# Mutating an antibody Fv against a bacterial transcriptional regulator

An arginine in a loop between two strands was the most distinctive residue of this site on a bacterial transcriptional regulator. More basic side chains lay on those strands, and neighbouring helices completed the surface. The binder was an antibody Fv with a heavy chain (HC) and a light chain (LC). All structures and changes in binding described here were computed, and none was measured at the bench.

Target sequence: MIPSKLTKNYYSIGEVAKMFNLNTSALRFWEKEFSELKPKTNSRGVRKYTPKNIEIIGKIHHLIKERGFTIKGAKEKYKTNPTESFNTDELIQRLQKIKQSMESLKKQIDITK

Starting design: VH: EVKLEESGGGLVQPGGSMKLSCVASGISIDDYRFSWVRQSPEKGLEWVAEILSKKLNYATHYAASVKGRFTISRDDSKSSVYLQMNNLRPEDTGIYYCTTARQDEGLMKYWGQGTSLTVSS VL: DIVLTQSPASLAVSLGQRATISCRASESLDGYEFGDLNWFQQRPGQPPKLLIYAADNLESGVPARFSGSGSGTDFSLNIHPMEEDDTAMYFCQQSTGDSDTFGGGTKLEIK

A model of the two together, with the target as the first chain:
Amino acid sequence: MIPSKLTKNYYSIGEVAKMFNLNTSALRFWEKEFSELKPKTNSRGVRKYTPKNIEIIGKIHHLIKERGFTIKGAKEKYKTNPTESFNTDELIQRLQKIKQSMESLKKQIDITK
Amino acid sequence: EVKLEESGGGLVQPGGSMKLSCVASGISIDDYRFSWVRQSPEKGLEWVAEILSKKLNYATHYAASVKGRFTISRDDSKSSVYLQMNNLRPEDTGIYYCTTARQDEGLMKYWGQGTSLTVSS
Amino acid sequence: DIVLTQSPASLAVSLGQRATISCRASESLDGYEFGDLNWFQQRPGQPPKLLIYAADNLESGVPARFSGSGSGTDFSLNIHPMEEDDTAMYFCQQSTGDSDTFGGGTKLEIK
Repeated sequence: MIPSKLTKNYYSIGEVAKMFNLNTSALRFWEKEFSELKPKTNSRGVRKYTPKNIEIIGKIHHLIKERGFTIKGAKEKYKTNPTESFNTDELIQRLQKIKQSMESLKKQIDITK
Repeated sequence: EVKLEESGGGLVQPGGSMKLSCVASGISIDDYRFSWVRQSPEKGLEWVAEILSKKLNYATHYAASVKGRFTISRDDSKSSVYLQMNNLRPEDTGIYYCTTARQDEGLMKYWGQGTSLTVSS
Repeated sequence: DIVLTQSPASLAVSLGQRATISCRASESLDGYEFGDLNWFQQRPGQPPKLLIYAADNLESGVPARFSGSGSGTDFSLNIHPMEEDDTAMYFCQQSTGDSDTFGGGTKLEIK
């Protein structure tokens, strides 16, 4: 489920994975591949994501899922345009668009009933 | 599929010692945090100890009630976690569960069936 | 140490009705970057099972009739509609800093 806005200061890896309809393994992989994505961790190694971290994930998701970049291409694009800004409102709009696209695709699949 | 199996419980006199084992299967445990949680009718569920993954240098933490008497350890090559319990007291009586999740989740996601410890005079 | 106080200690609910279990923390969890409130179910003769993490997130495979809510010091677990399989002990749990603590538990059964 994608929230209509980011009201919390910190989100768990499970929460963020749900926002983007990803497995937690995909988020861990992106963290290794994109040095800009540095979620907070504590001394016990627990990982939490800030709204800024989620903004970065949204950029990566956009490049890979909407623009069709490979991981290598997305890394290069992100490096050449690091100042491309998103704000919380823009991120919410993109998350809502992703939700709508997935709901539309689900309806098309269900047509075969 | 992650599976945890505890062993080593039994009956022991106060002041005695016991070593519990937890064997994990279905995963490589090097990214996993392990905890021991015990349960008794009087105290319910009580966290006892944790041992962090290799990446966090196997750091350990203990509940105040067991600190200095219990030692948690792990052997990743055997997919095993241990709890050495010394100077046992009647209040240590209970079912001891091994529980784990990936280090970065900070959860108690997988649980064994537990092993029973009775400390009786 | 953060003390978790559950209420009620025991609850009987008619099949199909709503069960609500409360958990109060001795201090606010909102001020902690890594403070989480989780819920566990323990059926008779079984180990605890994670139901809800971070106050309101269902663990994989948990039915949608379970829900969590709350923040700060006051948290709730709701079960609606109540089913026979929900007869169990329920525990809240917090993780902050270097330790974890559990609530005292709530016994839930069919009326």

Numbering runs sequentially along each chain, and residues without an HC or LC label belong to the target. Each step was made from, and compared with, the best design so far.

## Step 1

HC L56T + D104N was predicted to diminish binding. In CDR-H2, HC Leu56 had packed on Arg44, whereas threonine made no steady contact. In CDR-H3, HC Asn104 kept the aspartate's packing and backbone hydrogen bond with Arg47 but lost its salt bridges to Arg28 and Arg47. Either loss could have mattered, and the starting design stayed.

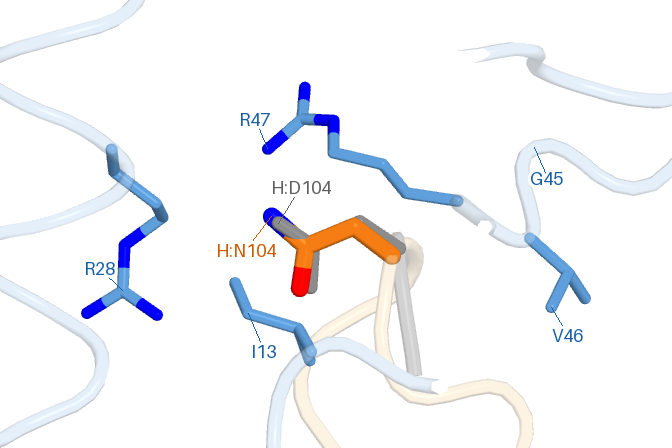
HC D104N near the target's Arg28 and Arg47, with the old side chain gray, the new one orange and target residues blue. In every panel, a dashed line is a polar contact in that particular model; a bond that most other predictions lack is treated as absent in the text.

## Step 2

LC Y53W + D100S was expected to be a weaker binder. The framework residue LC Tyr53 had rested on helical Gly14, and LC Asp100 in CDR-L3 had formed a salt bridge with Arg44. The variant could not be placed reliably, so added bulk and lost charge were only possible explanations.

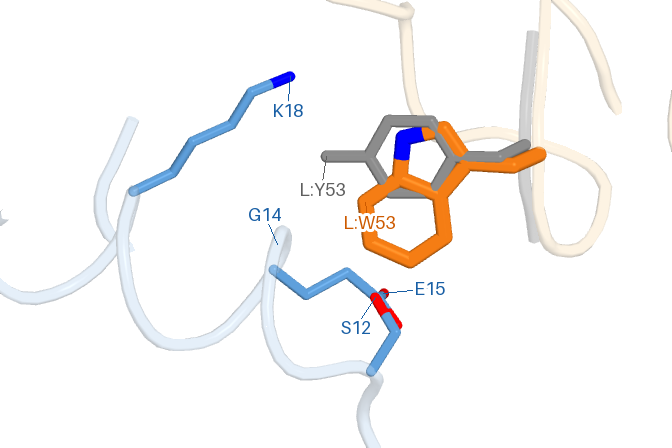
LC Y53W, laid onto the earlier design's pose, beside the target's Gly14, Glu15 and Lys18.

## Step 3

HC E50Q was predicted to bind far worse. HC Glu50 in CDR-H2 had made a salt bridge with Arg44, and the variant had no dependable pose. Glutamine is nearly the same shape as glutamate but neutral, which suggested that the charge mattered.

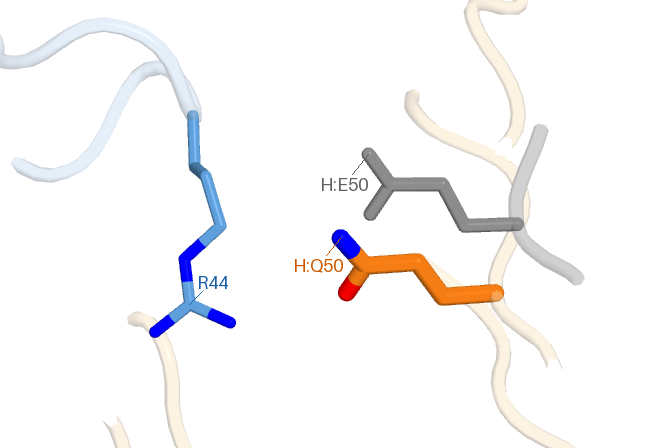
HC E50Q and the target's Arg44.

## Step 4

With HC R33D, the design was predicted to bind worse. HC Arg33 in CDR-H1 had sat close to the like-charged Arg44, so an acid might have seemed a natural partner. Yet the variant's position was uncertain, and the old contacts did not explain the loss.

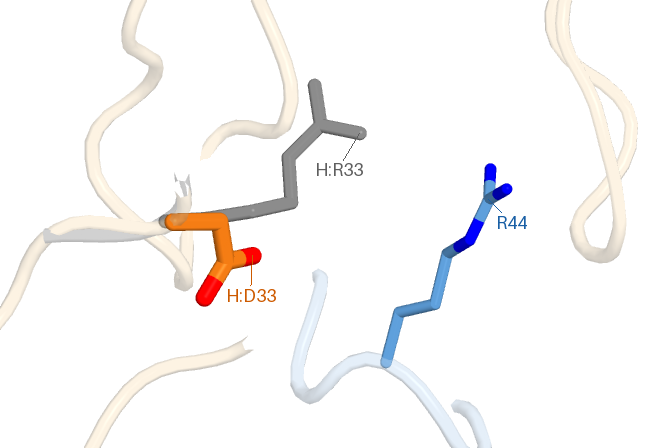
HC R33D next to the target's Arg44.

## Step 5

LC F34L left predicted binding about the same and was not kept. In CDR-L1, the phenylalanine had lain across Lys40, Thr41, Asn42, Val46 and Lys48. Leucine kept Val46 and Lys48 but otherwise shifted to Tyr10, Tyr11 and Ser12. Meanwhile LC Glu33 switched its salt bridge from Lys40 to Lys48, and LC Asp36 from Lys48 to Lys8. The loop apparently had an equally serviceable alternative arrangement.

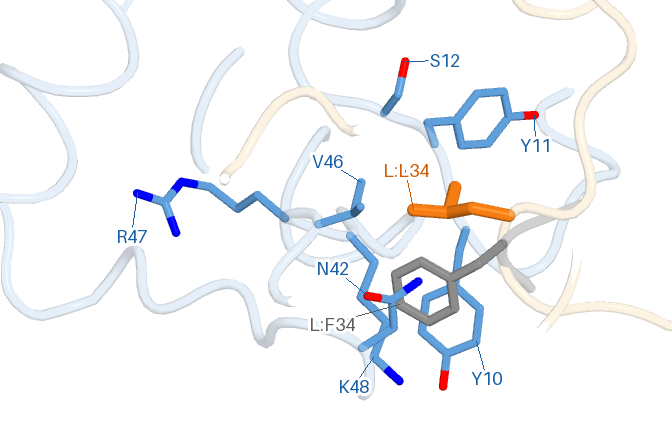
LC F34L, with the old binder laid onto the new pose, near the target's Tyr10, Val46 and Lys48.

## Step 6

HC D104W + G106L was expected to be a much weaker binder. It replaced the acid bridging Arg28 and Arg47 with a large neutral ring, and enlarged a CDR-H3 glycine that had only grazed Val46. No trustworthy pose emerged, though lost charge pairing and crowding were both plausible causes.

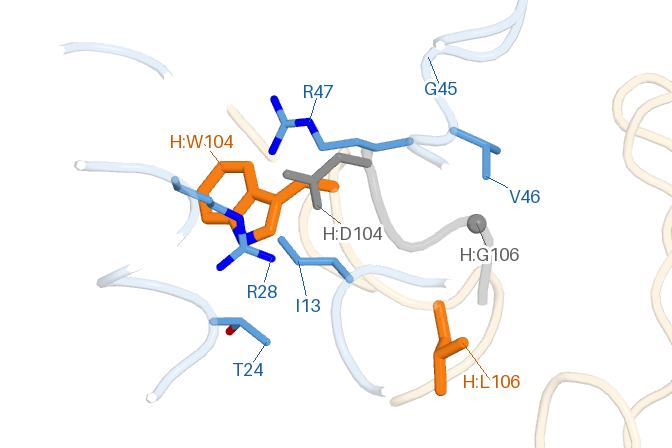
HC D104W + G106L, laid onto the earlier design's pose, by the target's Arg28, Val46 and Arg47.

## Step 7

LC G97D was predicted to boost binding and became the best design so far. This CDR-L3 glycine had made a backbone hydrogen bond to Arg44, whereas the aspartate only brushed Asn42, Ser43 and Arg44. Extra negative charge may have suited this basic region, but the direct contacts did not account for the gain.

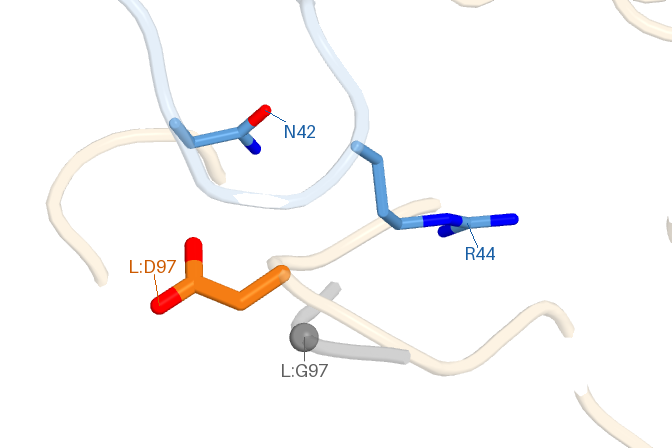
LC G97D beside the target's Asn42 and Arg44.

## Step 8

HC G106L + LC D36L was predicted to bind worse. HC Leu106 now packed on Val46, but LC Leu36 in CDR-L1 gave up the aspartate's salt bridge to Lys48 and found no steady partner. LC Glu33 moved from Lys40 to Lys48, and LC Phe34 slid toward Tyr11 and Ser12. Neither mutation could be singled out as the cause.

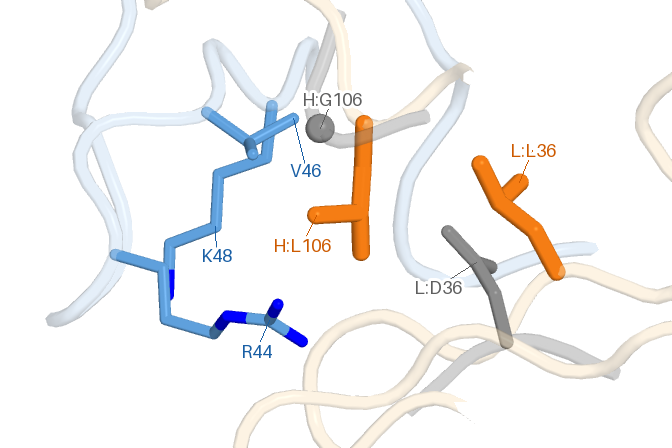
HC G106L + LC D36L with the target's Arg44, Val46 and Lys48.

## Step 9

LC G35A + Y53F was expected to be a stronger binder, and both mutations were carried forward. LC Ala35 in CDR-L1 lightly touched Lys48, where glycine had made no steady contact. LC Tyr53 had by now only skimmed the helix, whereas phenylalanine packed on Gly14, Glu15 and Lys18. Losing the hydroxyl may have let the ring settle closer, although alanine could also have helped by stiffening its loop.

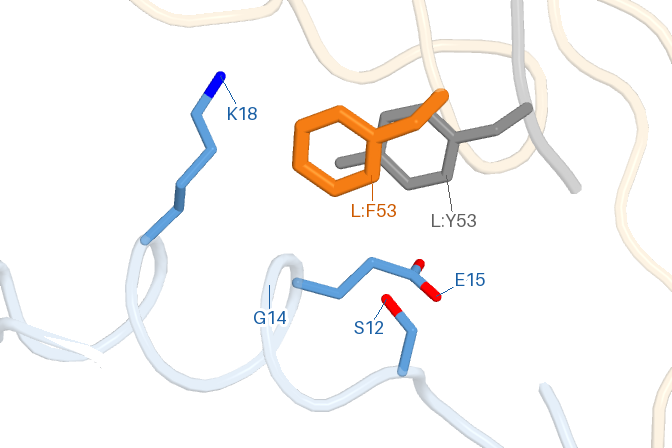
LC Y53F against the target's Gly14, Glu15 and Lys18.

## Step 10

LC F53L + D100E was predicted to diminish binding sharply. LC Leu53 lost the ring's packing on the helix and scarcely reached Ser12. LC Glu100 preserved the salt bridge to Arg44 and also packed against it. The lost helix contact was therefore the more obvious suspect, though it was not tested alone.

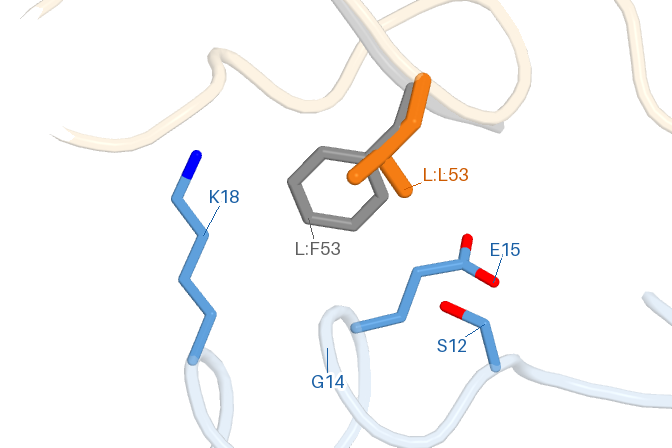
LC F53L near the target's Ser12, Gly14, Glu15 and Lys18.

## Step 11

LC D98S made no real difference to predicted binding and was set aside. Aspartate and serine alike barely met Arg44 from this CDR-L3 position. A hydrogen bond from LC Asp97 to Asn42, present in the best design so far, disappeared without evident cost.

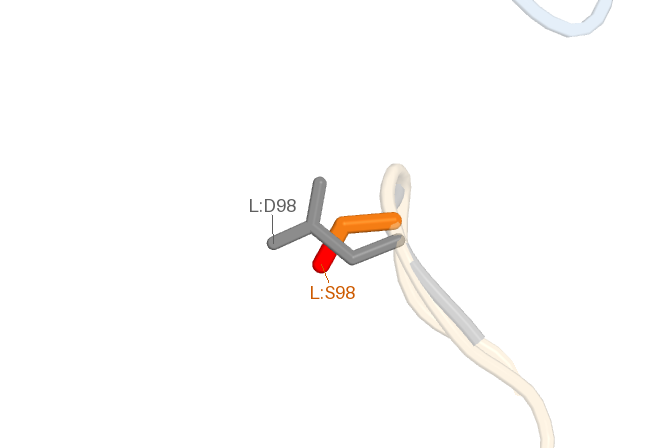
LC D98S, with no target residue close enough to be drawn.

## Step 12

The pair HC R102L + LC F34P was expected to be a weaker binder. In CDR-H3, HC Leu102 removed a positive charge near Arg28 but hardly touched that residue. LC Pro34 shifted toward Tyr10, Tyr11 and Ser12, keeping Val46 but losing Lys48, and LC Phe53 came off Glu15. Proline may have distorted CDR-L1, but the two mutations' effects could not be separated.

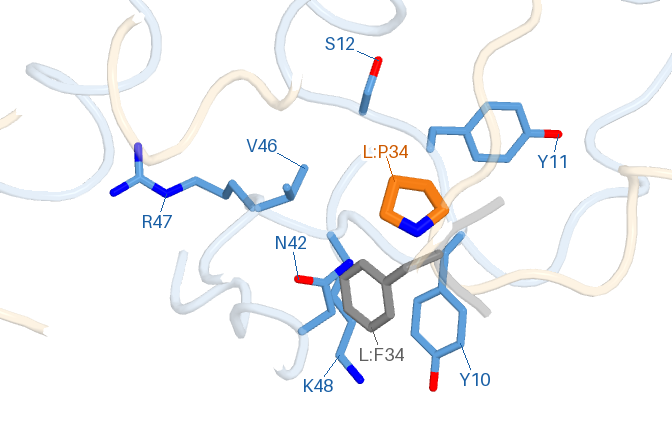
LC F34P near the target's Tyr10, Tyr11, Ser12 and Val46.

## Step 13

HC R102Y + LC S99Y was predicted to bind better and took over as the best design so far. HC Tyr102 packed on Arg28, replacing a like-charge encounter with an aromatic ring, generally a good partner for arginine. LC Tyr99 in CDR-L3 kept the serine's backbone hydrogen bond to Arg44. The visible change favored HC Tyr102 as the explanation, without excluding a contribution from LC Tyr99.

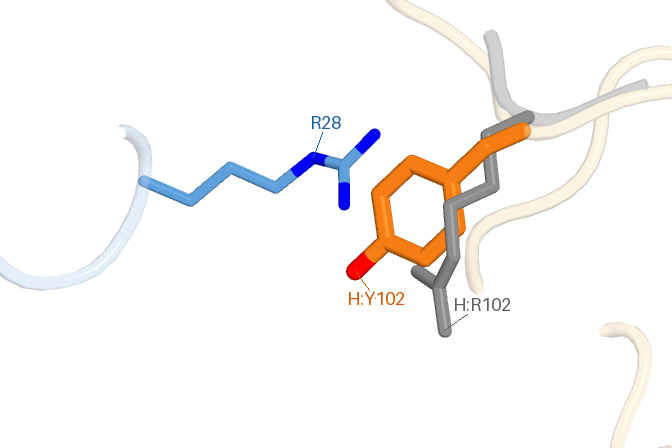
HC R102Y and the target's Arg28.

## Step 14

HC G106H was predicted to diminish binding. Histidine packed on Val46, which glycine had only grazed, and HC Glu105 gained a salt bridge to Arg28, so the contacts did not explain the outcome. Since the leucine variants had also fared worse, CDR-H3 may have needed glycine's small size or backbone freedom here.

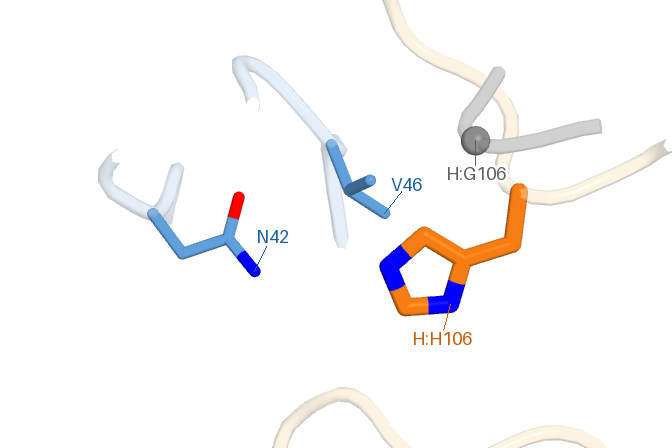
HC G106H beside the target's Asn42 and Val46.

## Step 15

For HC D104E + LC L58S, the prediction was worse binding. HC Glu104 kept the salt bridges to Arg28 and Arg47 and the backbone bond to Arg47, but lost the aspartate's packing on Ile13. LC Ser58 in CDR-L2 retained the backbone hydrogen bond to Lys18. The longer acid may have fitted less snugly, though removing the leucine could also have mattered.

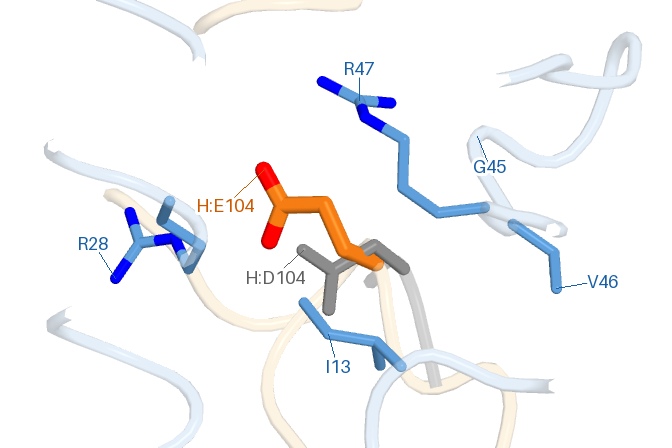
HC D104E among the target's Ile13, Arg28 and Arg47.

## Step 16

Predicted binding was essentially unchanged by LC D36Q, which was not retained. Glutamine just reached Ser12, giving up both the salt bridge to Lys48 and an unfavorable approach to Glu15. LC Glu33 left Lys40 for Lys48, and these exchanges may have cancelled out.

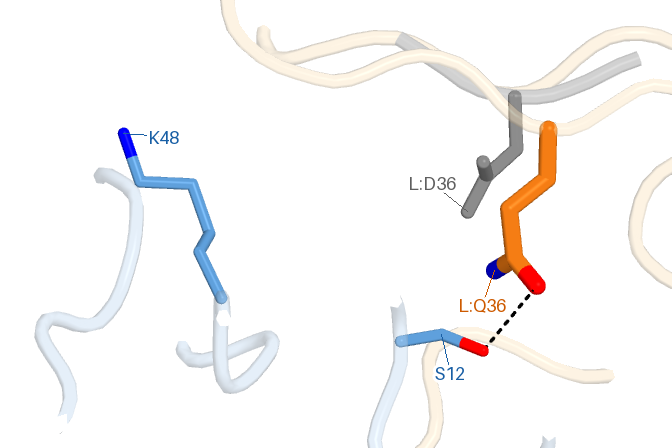
LC D36Q near the target's Ser12 and Lys48.

## Step 17

HC Y102L + LC F53W was expected to be a far weaker binder. HC Leu102 lost the ring's packing on Arg28. LC Trp53 still lay on Gly14 and Glu15 but no longer on Lys18, which also lost its hydrogen bond to the LC Leu58 backbone. Both sites appeared to fit less well, so the cost may have been shared.

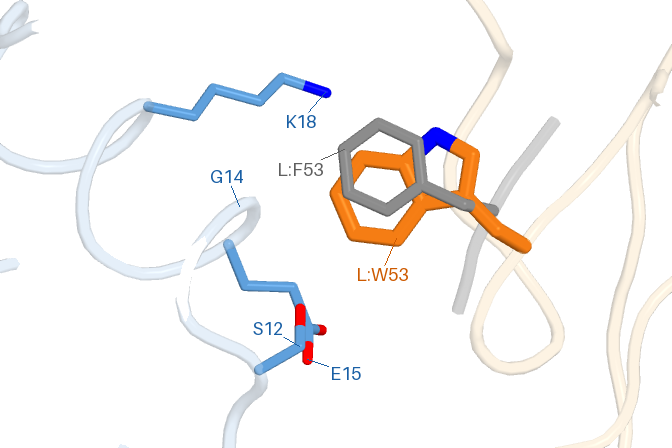
LC F53W against the target's Gly14, Glu15 and Lys18.

## What the target wanted from a binder

The best design overall came from step 13 and carried HC R102Y with LC G35A + Y53F + G97D + S99Y. It was predicted to bind far better than the start, with moderate confidence in the modelled interface.

Final design: VH: EVKLEESGGGLVQPGGSMKLSCVASGISIDDYRFSWVRQSPEKGLEWVAEILSKKLNYATHYAASVKGRFTISRDDSKSSVYLQMNNLRPEDTGIYYCTTAYQDEGLMKYWGQGTSLTVSS VL: DIVLTQSPASLAVSLGQRATISCRASESLDGYEFADLNWFQQRPGQPPKLLIFAADNLESGVPARFSGSGSGTDFSLNIHPMEEDDTAMYFCQQSTDDYDTFGGGTKLEIK

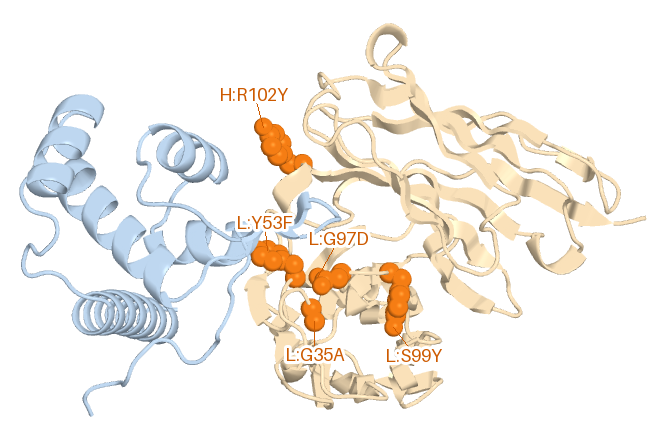
The final complex, with the target pale blue, the binder pale orange and side chains that differ from the start as orange spheres.

The predictions favored acids around the target's arginines. Arg44 paired with HC Glu50 and LC Asp100, with the clearest evidence for HC Glu50, and LC Asp97 helped from nearby. The short acid HC Asp104 served both Arg28 and Arg47.

They also favored tyrosine at HC 102 against Arg28 and phenylalanine at LC 53 against Gly14, Glu15 and Lys18, although both arrived alongside other mutations. Over the strands, LC 34 accepted phenylalanine or leucine, while LC 36 and LC 98 tolerated neutral polar residues.

The changes to avoid, by these predictions, were neutralizing HC Glu50, turning HC Arg33 into aspartate and enlarging HC Gly106. Paired mutations also argued, less directly, against replacing HC Asp104, leucine or tryptophan at LC 53, leucine at HC 102 and proline at LC 34.